The binding site on this glutathione S-transferase family protein from Alcaligenaceae posed a problem of mixed chemistry. Its largely helical surface set leucine, isoleucine and phenylalanine beside arginine and histidine, so a binder had to cover greasy side chains without stranding polar groups away from water.

Target sequence: MSSLLRLHGTPLSNYYNKVKIALLEQGRAFEEVHALPADLWPQAGSPTGKIPWLQTPDGHCLHESAAIIEYLEETRGDAPSLFPVHPVDRARCRELVQYLELYIELPVRDLYGAAFWGATLETGQADRAIQQAEKGLKFLARRASFDPWLCGDTFSQADATAWAHLTTVQRALHFVGAGDLMATALPTLPAYLEKLAARPSIAHVINDIRLELRRQSGKS

Starting nanobody sequence: QVQLVESGGGLVQAGGSLRLSCAASERTFSRYTMGWFRQAPGKEREFVAAISTNGVGTDYADSVKGRFTISRDNNKNTISLQMNSLKPEDTAVYYCAALLGNWYELDADFYVHWGQGTQVTVSS

Predicted complex (target, then binder):
């Protein structure tokens, strides 16, 4: 049995990278194990059909990125916390994570088949996703502080989640001709995402995305 | 391997126009996001324009917005850059580049396949 945490998924998955950023921020030792959703890789895919999932050193398999993040927080020891200190601020950080996922990423995920995998968009599909994303972005604008981070002066799991999801959402929105939606709804967002890209944990993830894209293009 | 070949560069007077083309060797051209980059002597390579796999999503550097238009023809495996109202500061070698999937990016380091470049010179 490996004595390391084992993170299963792919560098191209926003939910995988949400967890990977957390592991890097904590300085945790972990292995990365290639895995795809079961419908894309039936013989070697995730036990629940979803990615990411985490294998603990003692052999337990944890699913759902939110549950995995709580496990990492609870087992951090001396590592930095993924959340703010004060209980209300911790709750607000979790609130923003959930909002990013349920009210921005999830509606726009409806476009991923077309944007990333070549599926055909149906009439009205893009407009509905765009409308829901705009609503979610306006709520984020009212709730995020940007001082300089979403939850205040300290980087938290909300920022990791925002980078992972909003960069993917941007790519899907761009594909349907709505590439200016995020900057229009939240003018601070382009600079904020650029700042996040320079953070060591996120720069590491960005580099691994580049390497995976090279591998899929047949470059060695 | 995707091979990219640019054409259409040359010498033009300020205020003039040029149309650059980039031909791709790969049948799966429609799977790539395509970009144009440029590099002037002594300067870093900079983003000019990008176009999504389906041709709908476009983006431009601020310095070329309103003057340059990127387009693609997935049936002919080509992309084009129509450059109007050219200025001396547009003088550079222009490179066509490809990125697998719809991974819309302005950062040159994401682009995996590159052409050899075509020179555009704009005289005052």
């Amino acid at each position: 049995m490996s004595s390391l945490l084992r993170l299963h998924g792919t560098p191209l998955s926003n939910y995988y990278n949400k967890v990977k950023i957390a592991l890097l921020e904590q300085g945790r030792a972990f292995e990365e194990v290639h895995a795809l959703p079961a419908d894309l890789w039936p013989q070697a895919g995730s036990p629940t059909g979803k990615i990411p999932w985490l294998q603990t050193p003692d052999g337990h398999c944890l699913h759902e990125s939110a549950a995995i993040i709580e496990y990492l927080e609870e087992t951090r020891g001396d590592a930095p916390s993924l959340f703010p200190v004060h209980p209300v601020d911790r709750a607000r950080c979790r609130e923003l994570v959930q909002y990013l996922e349920l009210y921005i990423e999830l509606p726009v995920r409806d476009l991923y088949g077309a944007a990333f995998w070549g599926a055909t968009l149906e009439t009205g599909q893009a407009d509905r996703a765009i409308q829901q994303a705009e609503k979610g972005l306006k709520f984020l604008a009212r709730r995020a502080s940007f001082d300089p981070w979403l939850c205040g002066d300290t980087f938290s799991q909300a920022d990791a989640t925002a980078w992972a999801h909003l960069t993917t959402v941007q790519r899907a929105l761009h594909f349907v001709g709505a590439g200016d939606l995020m900057a229009t709804a939240l003018p601070t967002l382009p600079a904020y995402l650029e700042k996040l890209a320079a953070r060591p944990s996120i720069a590491h993830v960005i580099n691994d995305i580049r390497l995976e894209l090279r591998r899929q293009s047949g470059k060695s | 391997q995707v091979q990219l070949v640019e054409s259409g560069g040359g010498l033009v007077q300020a205020g003039g126009s040029l149309r650059l083309s980039c031909a791709a060797s790969e049948r799966t051209f429609s799977r790539y996001t395509m970009g144009w980059f440029r590099q002037a002597p002594g300067k870093e390579r900079e983003f000019v324009a990008a176009i999504s796999t389906n041709g709908v999503g476009t983006d431009y550097a601020d310095s070329v917005k309103g003057r340059f238009t990127i387009s693609r023809d997935n049936n002919k495996n080509t992309i084009s850059l129509q450059m109007n109202s050219l200025k001396p500061e547009d003088t550079a070698v222009y490179y066509c580049a490809a990125l697998l999937g719809n991974w819309y990016e302005l950062d040159a380091d994401f682009y995996v396949h590159w052409g050899q470049g075509t020179q555009v010179t704009v005289s005052s």

All interfaces were computer models, and effects on binding were predicted from them rather than measured. Numbering runs sequentially along each chain, not by an antibody convention, and residues belong to the nanobody unless labelled as the target's. Each variant was compared with the parent sequence, the best design up to that point. CDR1, CDR2 and CDR3 are the nanobody's binding loops.

## Variant 1: positions 53 and 103

The substitution p.Thr53Met changed a CDR2 residue that grazed target Phe175, while p.Trp103Glu replaced a CDR3 ring lying against target Leu12, Arg171 and Leu213. Predicted affinity was far lower, and no reliable complex emerged. A carboxylate probably suited those leucines poorly, although neither change was isolated.

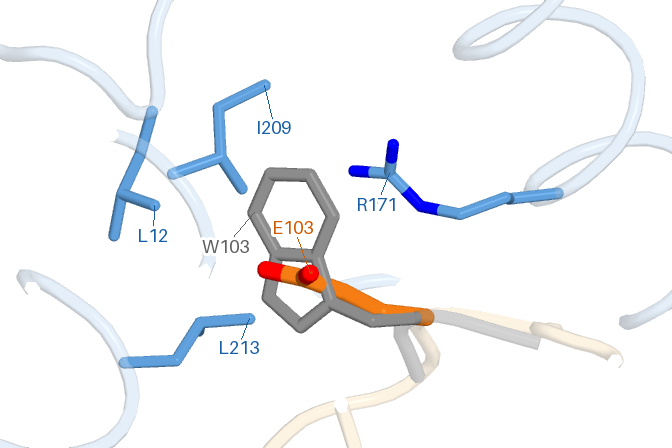
The p.Trp103Glu site, with the old side chain gray, the new one orange, and target Leu12, Arg171, Ile209 and Leu213 blue. In every panel, a dashed line is a polar contact in that particular model; the text follows the consensus of the predictions, so the two can differ.

## Variant 2: four contact residues

Here p.Asn54Ile, p.Trp103Asp, p.Tyr104Gln and p.Asp109Ala came together. Asn54 had hydrogen-bonded to the backbone of target Phe175, while Tyr104 and Asp109 had touched target His174 and Arg210, respectively. The variant underperformed badly in silico. It could not be placed with confidence, perhaps because it gave up two rings and a hydrogen-bonding amide at once.

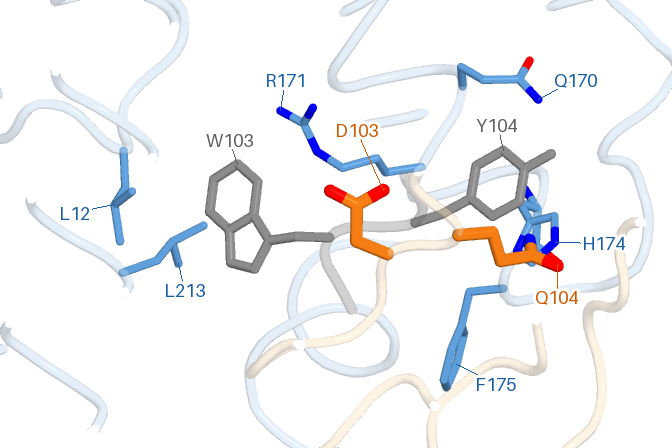
The p.Trp103Asp and p.Tyr104Gln substitutions, overlaid on the earlier pose near target Leu12, Arg171 and His174.

## Variant 3: valines and acids

The substitutions p.Val56Gly, p.Asn102Asp, p.Asp109Glu and p.Val112Thr altered residues touching target Val176, Phe175, Arg210 and the stretch around Ser217, respectively. Predicted affinity fell steeply. With no dependable structure, contacts could not explain why.

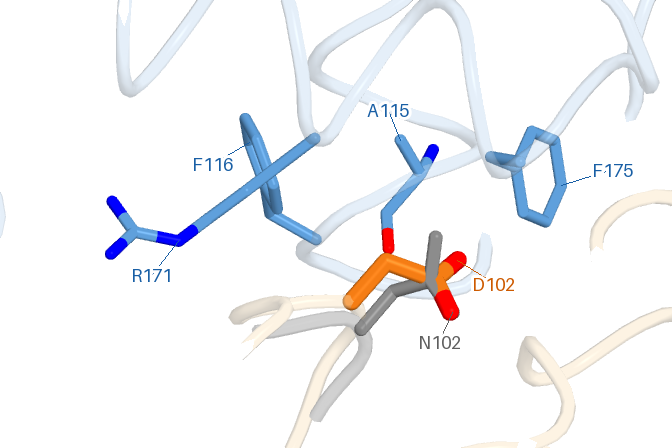
The p.Asn102Asp site beside target Ala115, Phe116, Arg171 and Phe175.

## Variant 4: positions 52 and 102

This variant paired p.Ser52Thr with p.Asn102Gly. Ser52 had brushed target His174 and Phe175, and Asn102 had rested on the latter. The pair outperformed the start in silico and became the parent sequence.

Thr52 now pressed against target His174, which also gained hydrogen bonds from Asp59 and Tyr104, while Val56 eased away from target Val176. The added methyl group, the glycine's backbone freedom, or both may have helped the loops settle around the histidine.

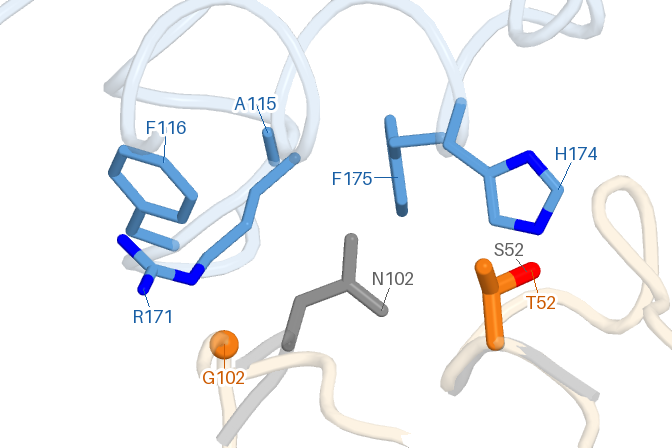
The p.Asn102Gly and p.Ser52Thr sites with target Phe116, Arg171, His174 and Phe175.

## Variant 5: positions 33 and 112

In CDR1, p.Thr33Asn changed a residue without a consistent partner, while p.Val112Thr changed a CDR3 residue touching target Arg214 and Ser217. Predicted affinity was essentially unchanged, so the parent sequence stayed.

Thr112 hydrogen-bonded to target Ser217, and the Gly102 backbone to target Arg171. These gains may have been offset as Glu105 lost its salt bridge to that arginine and Leu100 left target Gln216.

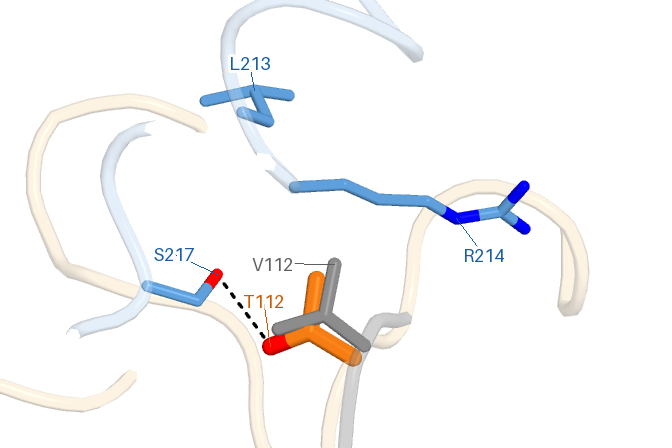
The p.Val112Thr site against target Leu213, Arg214 and Ser217.

## Variant 6: neighbours in CDR2

Both p.Gly57Asn and p.Thr58Asp affected residues that only skimmed target His174. The variant underperformed severely in silico and gave no trustworthy arrangement. Such faint contacts did not explain the loss, though the loop's shape may have depended on glycine.

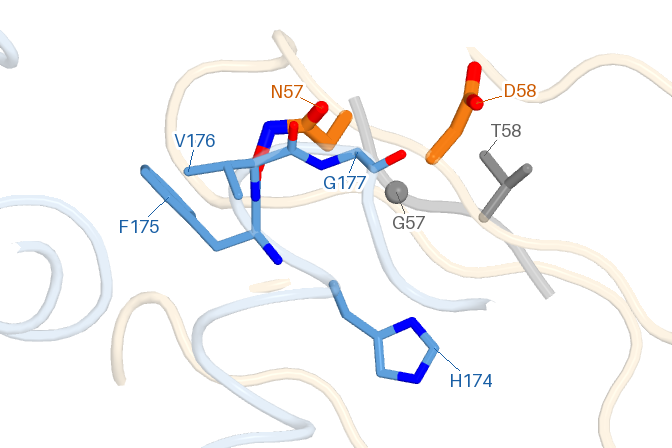
The p.Gly57Asn and p.Thr58Asp sites beside target His174 through Gly177.

## Variant 7: aromatics and lysines

This set comprised p.Gly57Lys, p.Trp103Phe, p.Phe110Tyr and p.Tyr111Lys. Trp103 and Phe110 had together covered target Leu12, Ile206, Ile209 and Leu213, whereas the other two made marginal contacts. Predicted affinity was much lower, with no convincing complex. Altered ring shapes or added positive charge near an arginine-rich surface could have been responsible.

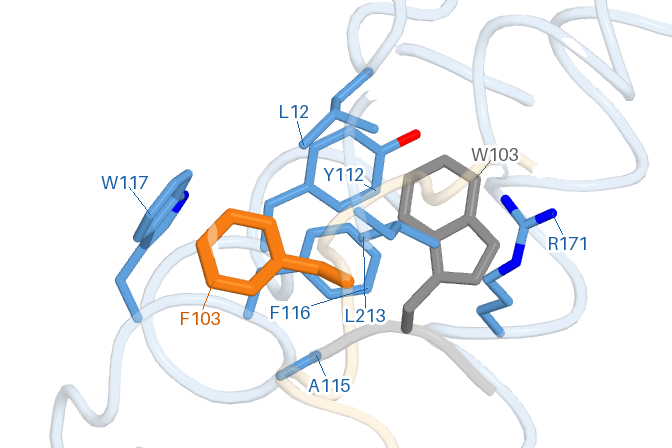
The p.Trp103Phe substitution, overlaid on the earlier pose near target Leu12, Phe116, Arg171 and Leu213.

## Variant 8: positions 56 and 111

The substitutions p.Val56Gly and p.Tyr111Glu replaced residues lightly touching the target around Val176 and at Arg214, respectively. The pair underperformed by a wide margin in silico. Its placement was uncertain, and the old contacts offered little explanation.

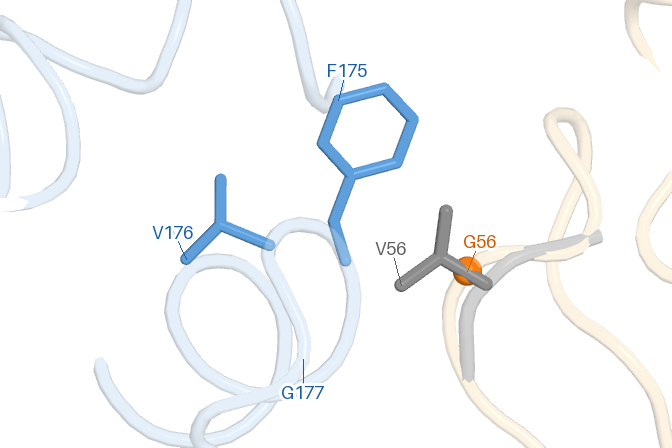
The p.Val56Gly substitution, overlaid on the earlier pose beside target Phe175, Val176 and Gly177.

## Variant 9: positions 54 and 100

Here p.Asn54Ile replaced the amide bonded to target Phe175, and p.Leu100Thr shortened a side chain lying on target Leu213 and Gln216. Predicted affinity dropped sharply, and no clear binding mode appeared. Isoleucine's side chain cannot hydrogen-bond, a plausible but unisolated cause.

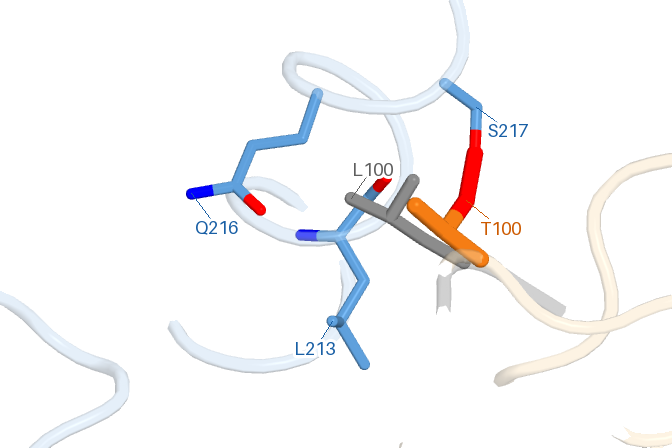
The p.Leu100Thr site with target Leu213, Gln216 and Ser217.

## Variant 10: neighbours in CDR3

This variant combined p.Gly102Arg and p.Trp103Ile. Gly102 had grazed target Ala115, Phe116 and Arg171, while Trp103 had spanned target Leu12, Arg171, Ile209 and Leu213. It underperformed heavily in silico, without a credible pose. The new arginine may have crowded the loop, and isoleucine offered less surface than tryptophan.

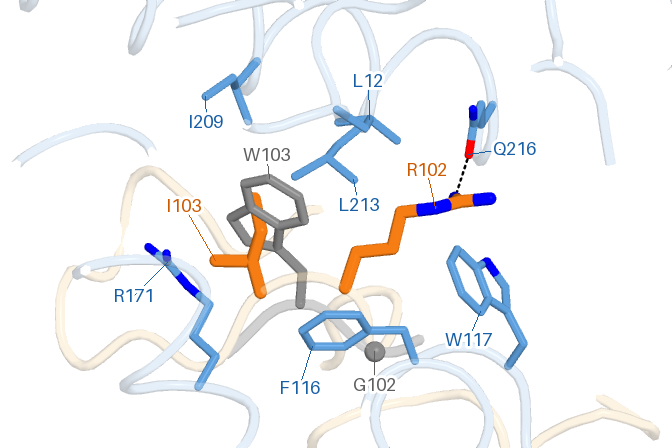
The p.Trp103Ile and p.Gly102Arg sites among target Leu12, Phe116, Arg171 and Leu213.

## Variant 11: two tyrosines

With p.Asn54Tyr and p.Trp103Tyr, tyrosine replaced both the partner of target Phe175 and the ring over target Leu12 and Leu213. Predicted affinity was far lower. No reliable interface was modelled, suggesting that tyrosine was a poor stand-in at one or both positions.

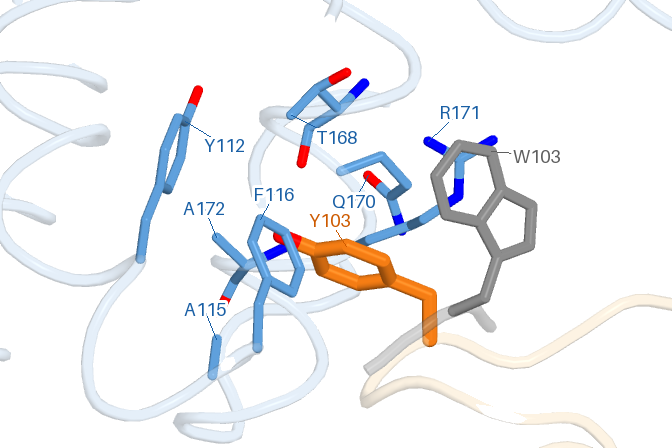
The p.Trp103Tyr substitution, overlaid on the earlier pose near target Ala115, Phe116 and Arg171.

## Variant 12: a shift in charge

The substitution p.Trp103Arg replaced the same ring, and p.Glu105Gln neutralized the salt-bridge partner of target Arg171. The variant underperformed in silico.

Arg103 touched target Arg171 but none of the tryptophan's hydrophobic partners. Gln105 hydrogen-bonded to target Arg171, and Tyr104 shifted from target His174 to target Ile209. Lost hydrophobic cover probably contributed.

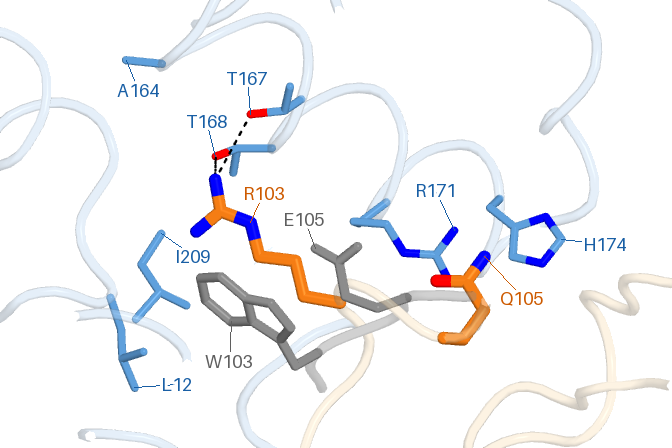
The p.Trp103Arg and p.Glu105Gln sites with target Leu12, Arg171, His174 and Ile209.

## Variant 13: positions 54 and 104

Here p.Asn54Leu accompanied p.Tyr104Glu. Asn54 had bonded to target Phe175, while Tyr104 had leaned on target Arg171 and His174, hydrogen-bonding to the latter. Predicted affinity was much lower. No secure pose emerged, and either substitution could have been the cause.

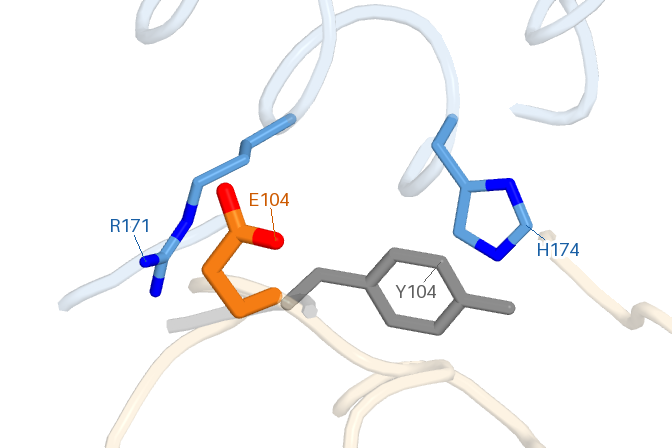
The p.Tyr104Glu site beside target Arg171 and His174.

## Variant 14: CDR1 and CDR3

This variant joined p.Thr33Asn and p.Val112Thr to p.Leu99Val and p.Tyr104Gly. Leu99 had just reached target Leu213, Tyr104 had engaged target Arg171 and His174, and Val112 had touched target Arg214 and Ser217. Predicted affinity was higher, and all four substitutions were carried forward.

Gly104 had no consistent partner, and the Glu105 salt bridge disappeared. However, the Gly102 backbone bonded to target Arg171, while Thr52 and Val56 settled onto target Phe175 and Val176. Since the changes at 33 and 112 had been neutral together, the gain probably involved position 99 or 104. Removing bulk may have let the loops seat differently.

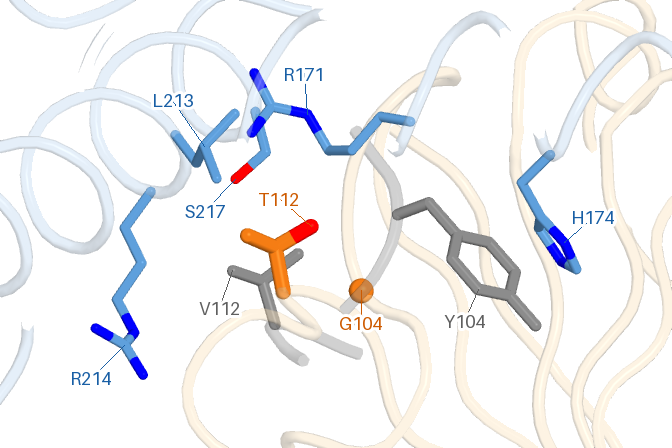
The p.Val112Thr and p.Tyr104Gly sites with target Arg171, His174, Leu213 and Arg214.

## Variant 15: positions 59 and 101

The substitution p.Asp59Gln replaced a hydrogen-bond partner of target His174, and p.Gly101Ala added a methyl group where glycine had brushed target Ala115 and Phe116. The variant outperformed the parent sequence in silico and replaced it.

Gln59 scarcely reached the histidine, but Ala101 nestled against target Phe116 and Thr112 gained contact with target Ser217. The added packing plausibly outweighed the lost hydrogen bond.

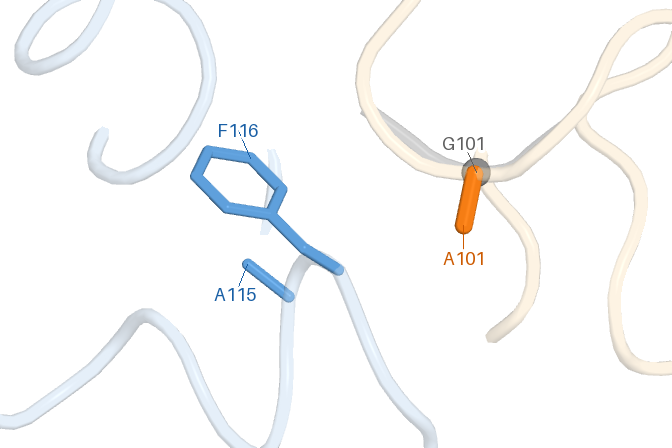
The p.Gly101Ala site beside target Ala115 and Phe116.

## Variant 16: reversions and an alanine

Three reversions, p.Gln59Asp, p.Ala101Gly and p.Gly102Asn, came with p.Thr112Ala. The outgoing residues had, respectively, grazed target His174, rested on target Phe116, and hydrogen-bonded to target Arg171 and Ser217. Predicted affinity was far lower.

Asp59 regained its hydrogen bond and Asn102 met target Phe116, but Gly101 hardly reached that ring and the bonds from positions 102 and 112 vanished. Those CDR3 losses apparently outweighed contacts gained elsewhere.

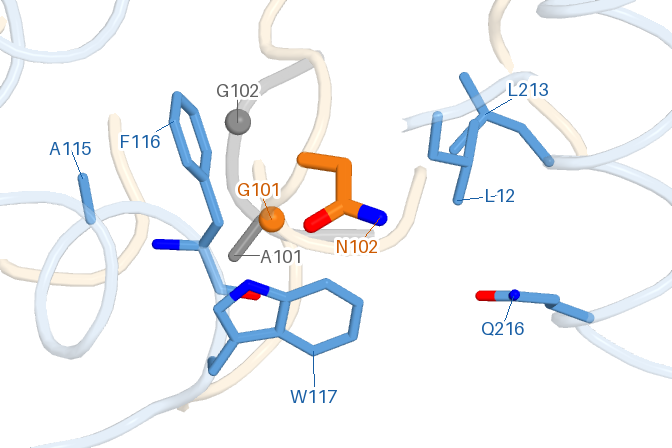
The p.Gly102Asn and p.Ala101Gly sites near target Ala115, Phe116 and Leu213.

## Variant 17: reversions, serine and proline

This set comprised p.Gln59Asp, p.Gly102Ser, p.Glu105Pro and p.Thr112Val. Gln59 had grazed target His174 and Glu105 had leaned on it, while Gly102 and Thr112 had bonded to target Arg171 and Ser217. The variant underperformed in silico.

Ser102 kept the backbone bond and Asp59 bonded to target His174, but Pro105 found no steady partner. Trp103 also lost target Leu12, and Asp109 its backbone bond to target Arg214. Proline or serine may have reshaped CDR3 by restricting its backbone.

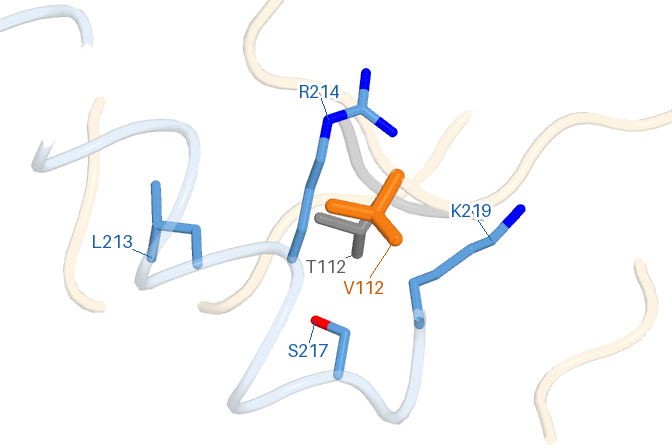
The p.Thr112Val site with target Leu213, Arg214, Ser217 and Lys219.

## The resulting nanobody

Variant 15 was the best overall, with a confidently modelled interface and far higher predicted affinity than the start. It carried p.Thr33Asn, p.Ser52Thr, p.Asp59Gln, p.Leu99Val, p.Gly101Ala, p.Asn102Gly, p.Tyr104Gly and p.Val112Thr.

Final sequence: QVQLVESGGGLVQAGGSLRLSCAASERTFSRYNMGWFRQAPGKEREFVAAITTNGVGTQYADSVKGRFTISRDNNKNTISLQMNSLKPEDTAVYYCAAVLAGWGELDADFYTHWGQGTQVTVSS

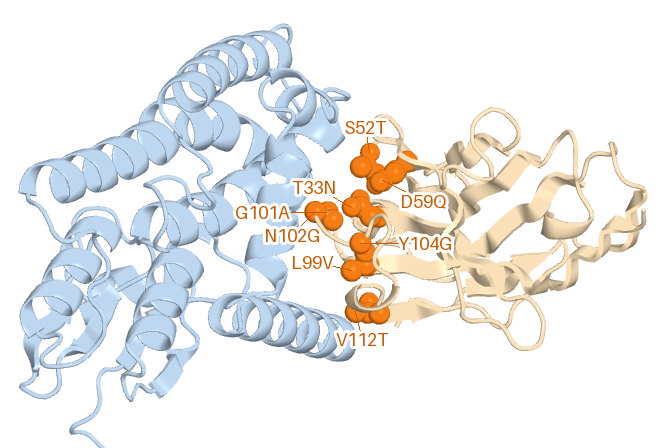
The whole final complex, with the target pale blue, the nanobody pale orange, and side chains that differ from the start as orange spheres.

The predictions favored large hydrophobic rings at the centre: Trp103 across target Leu12, Arg171, Ile209 and Leu213, with Phe110 sharing the last two. Around the tryptophan they favored small residues, namely Ala101 against target Phe116, Gly102 offering its backbone to target Arg171, and Gly104.

In CDR2, the preferred model had Asn54 bonded to the backbone of target Phe175, with compact Thr52 and Val56 covering target Phe175 and Val176. Further along CDR3, acidic Asp107 and Asp109 paired with target Arg210, and Thr112 hydrogen-bonded to target Ser217.

The predictions disfavored every variant that replaced Trp103, Asn54, Val56 or Gly57, or put a side chain back on Gly102. Because substitutions always came in groups, these are patterns rather than isolated effects. Overall, the models favored preserving the aromatic core and the fit of the loops, even at the price of an individual hydrogen bond or salt bridge.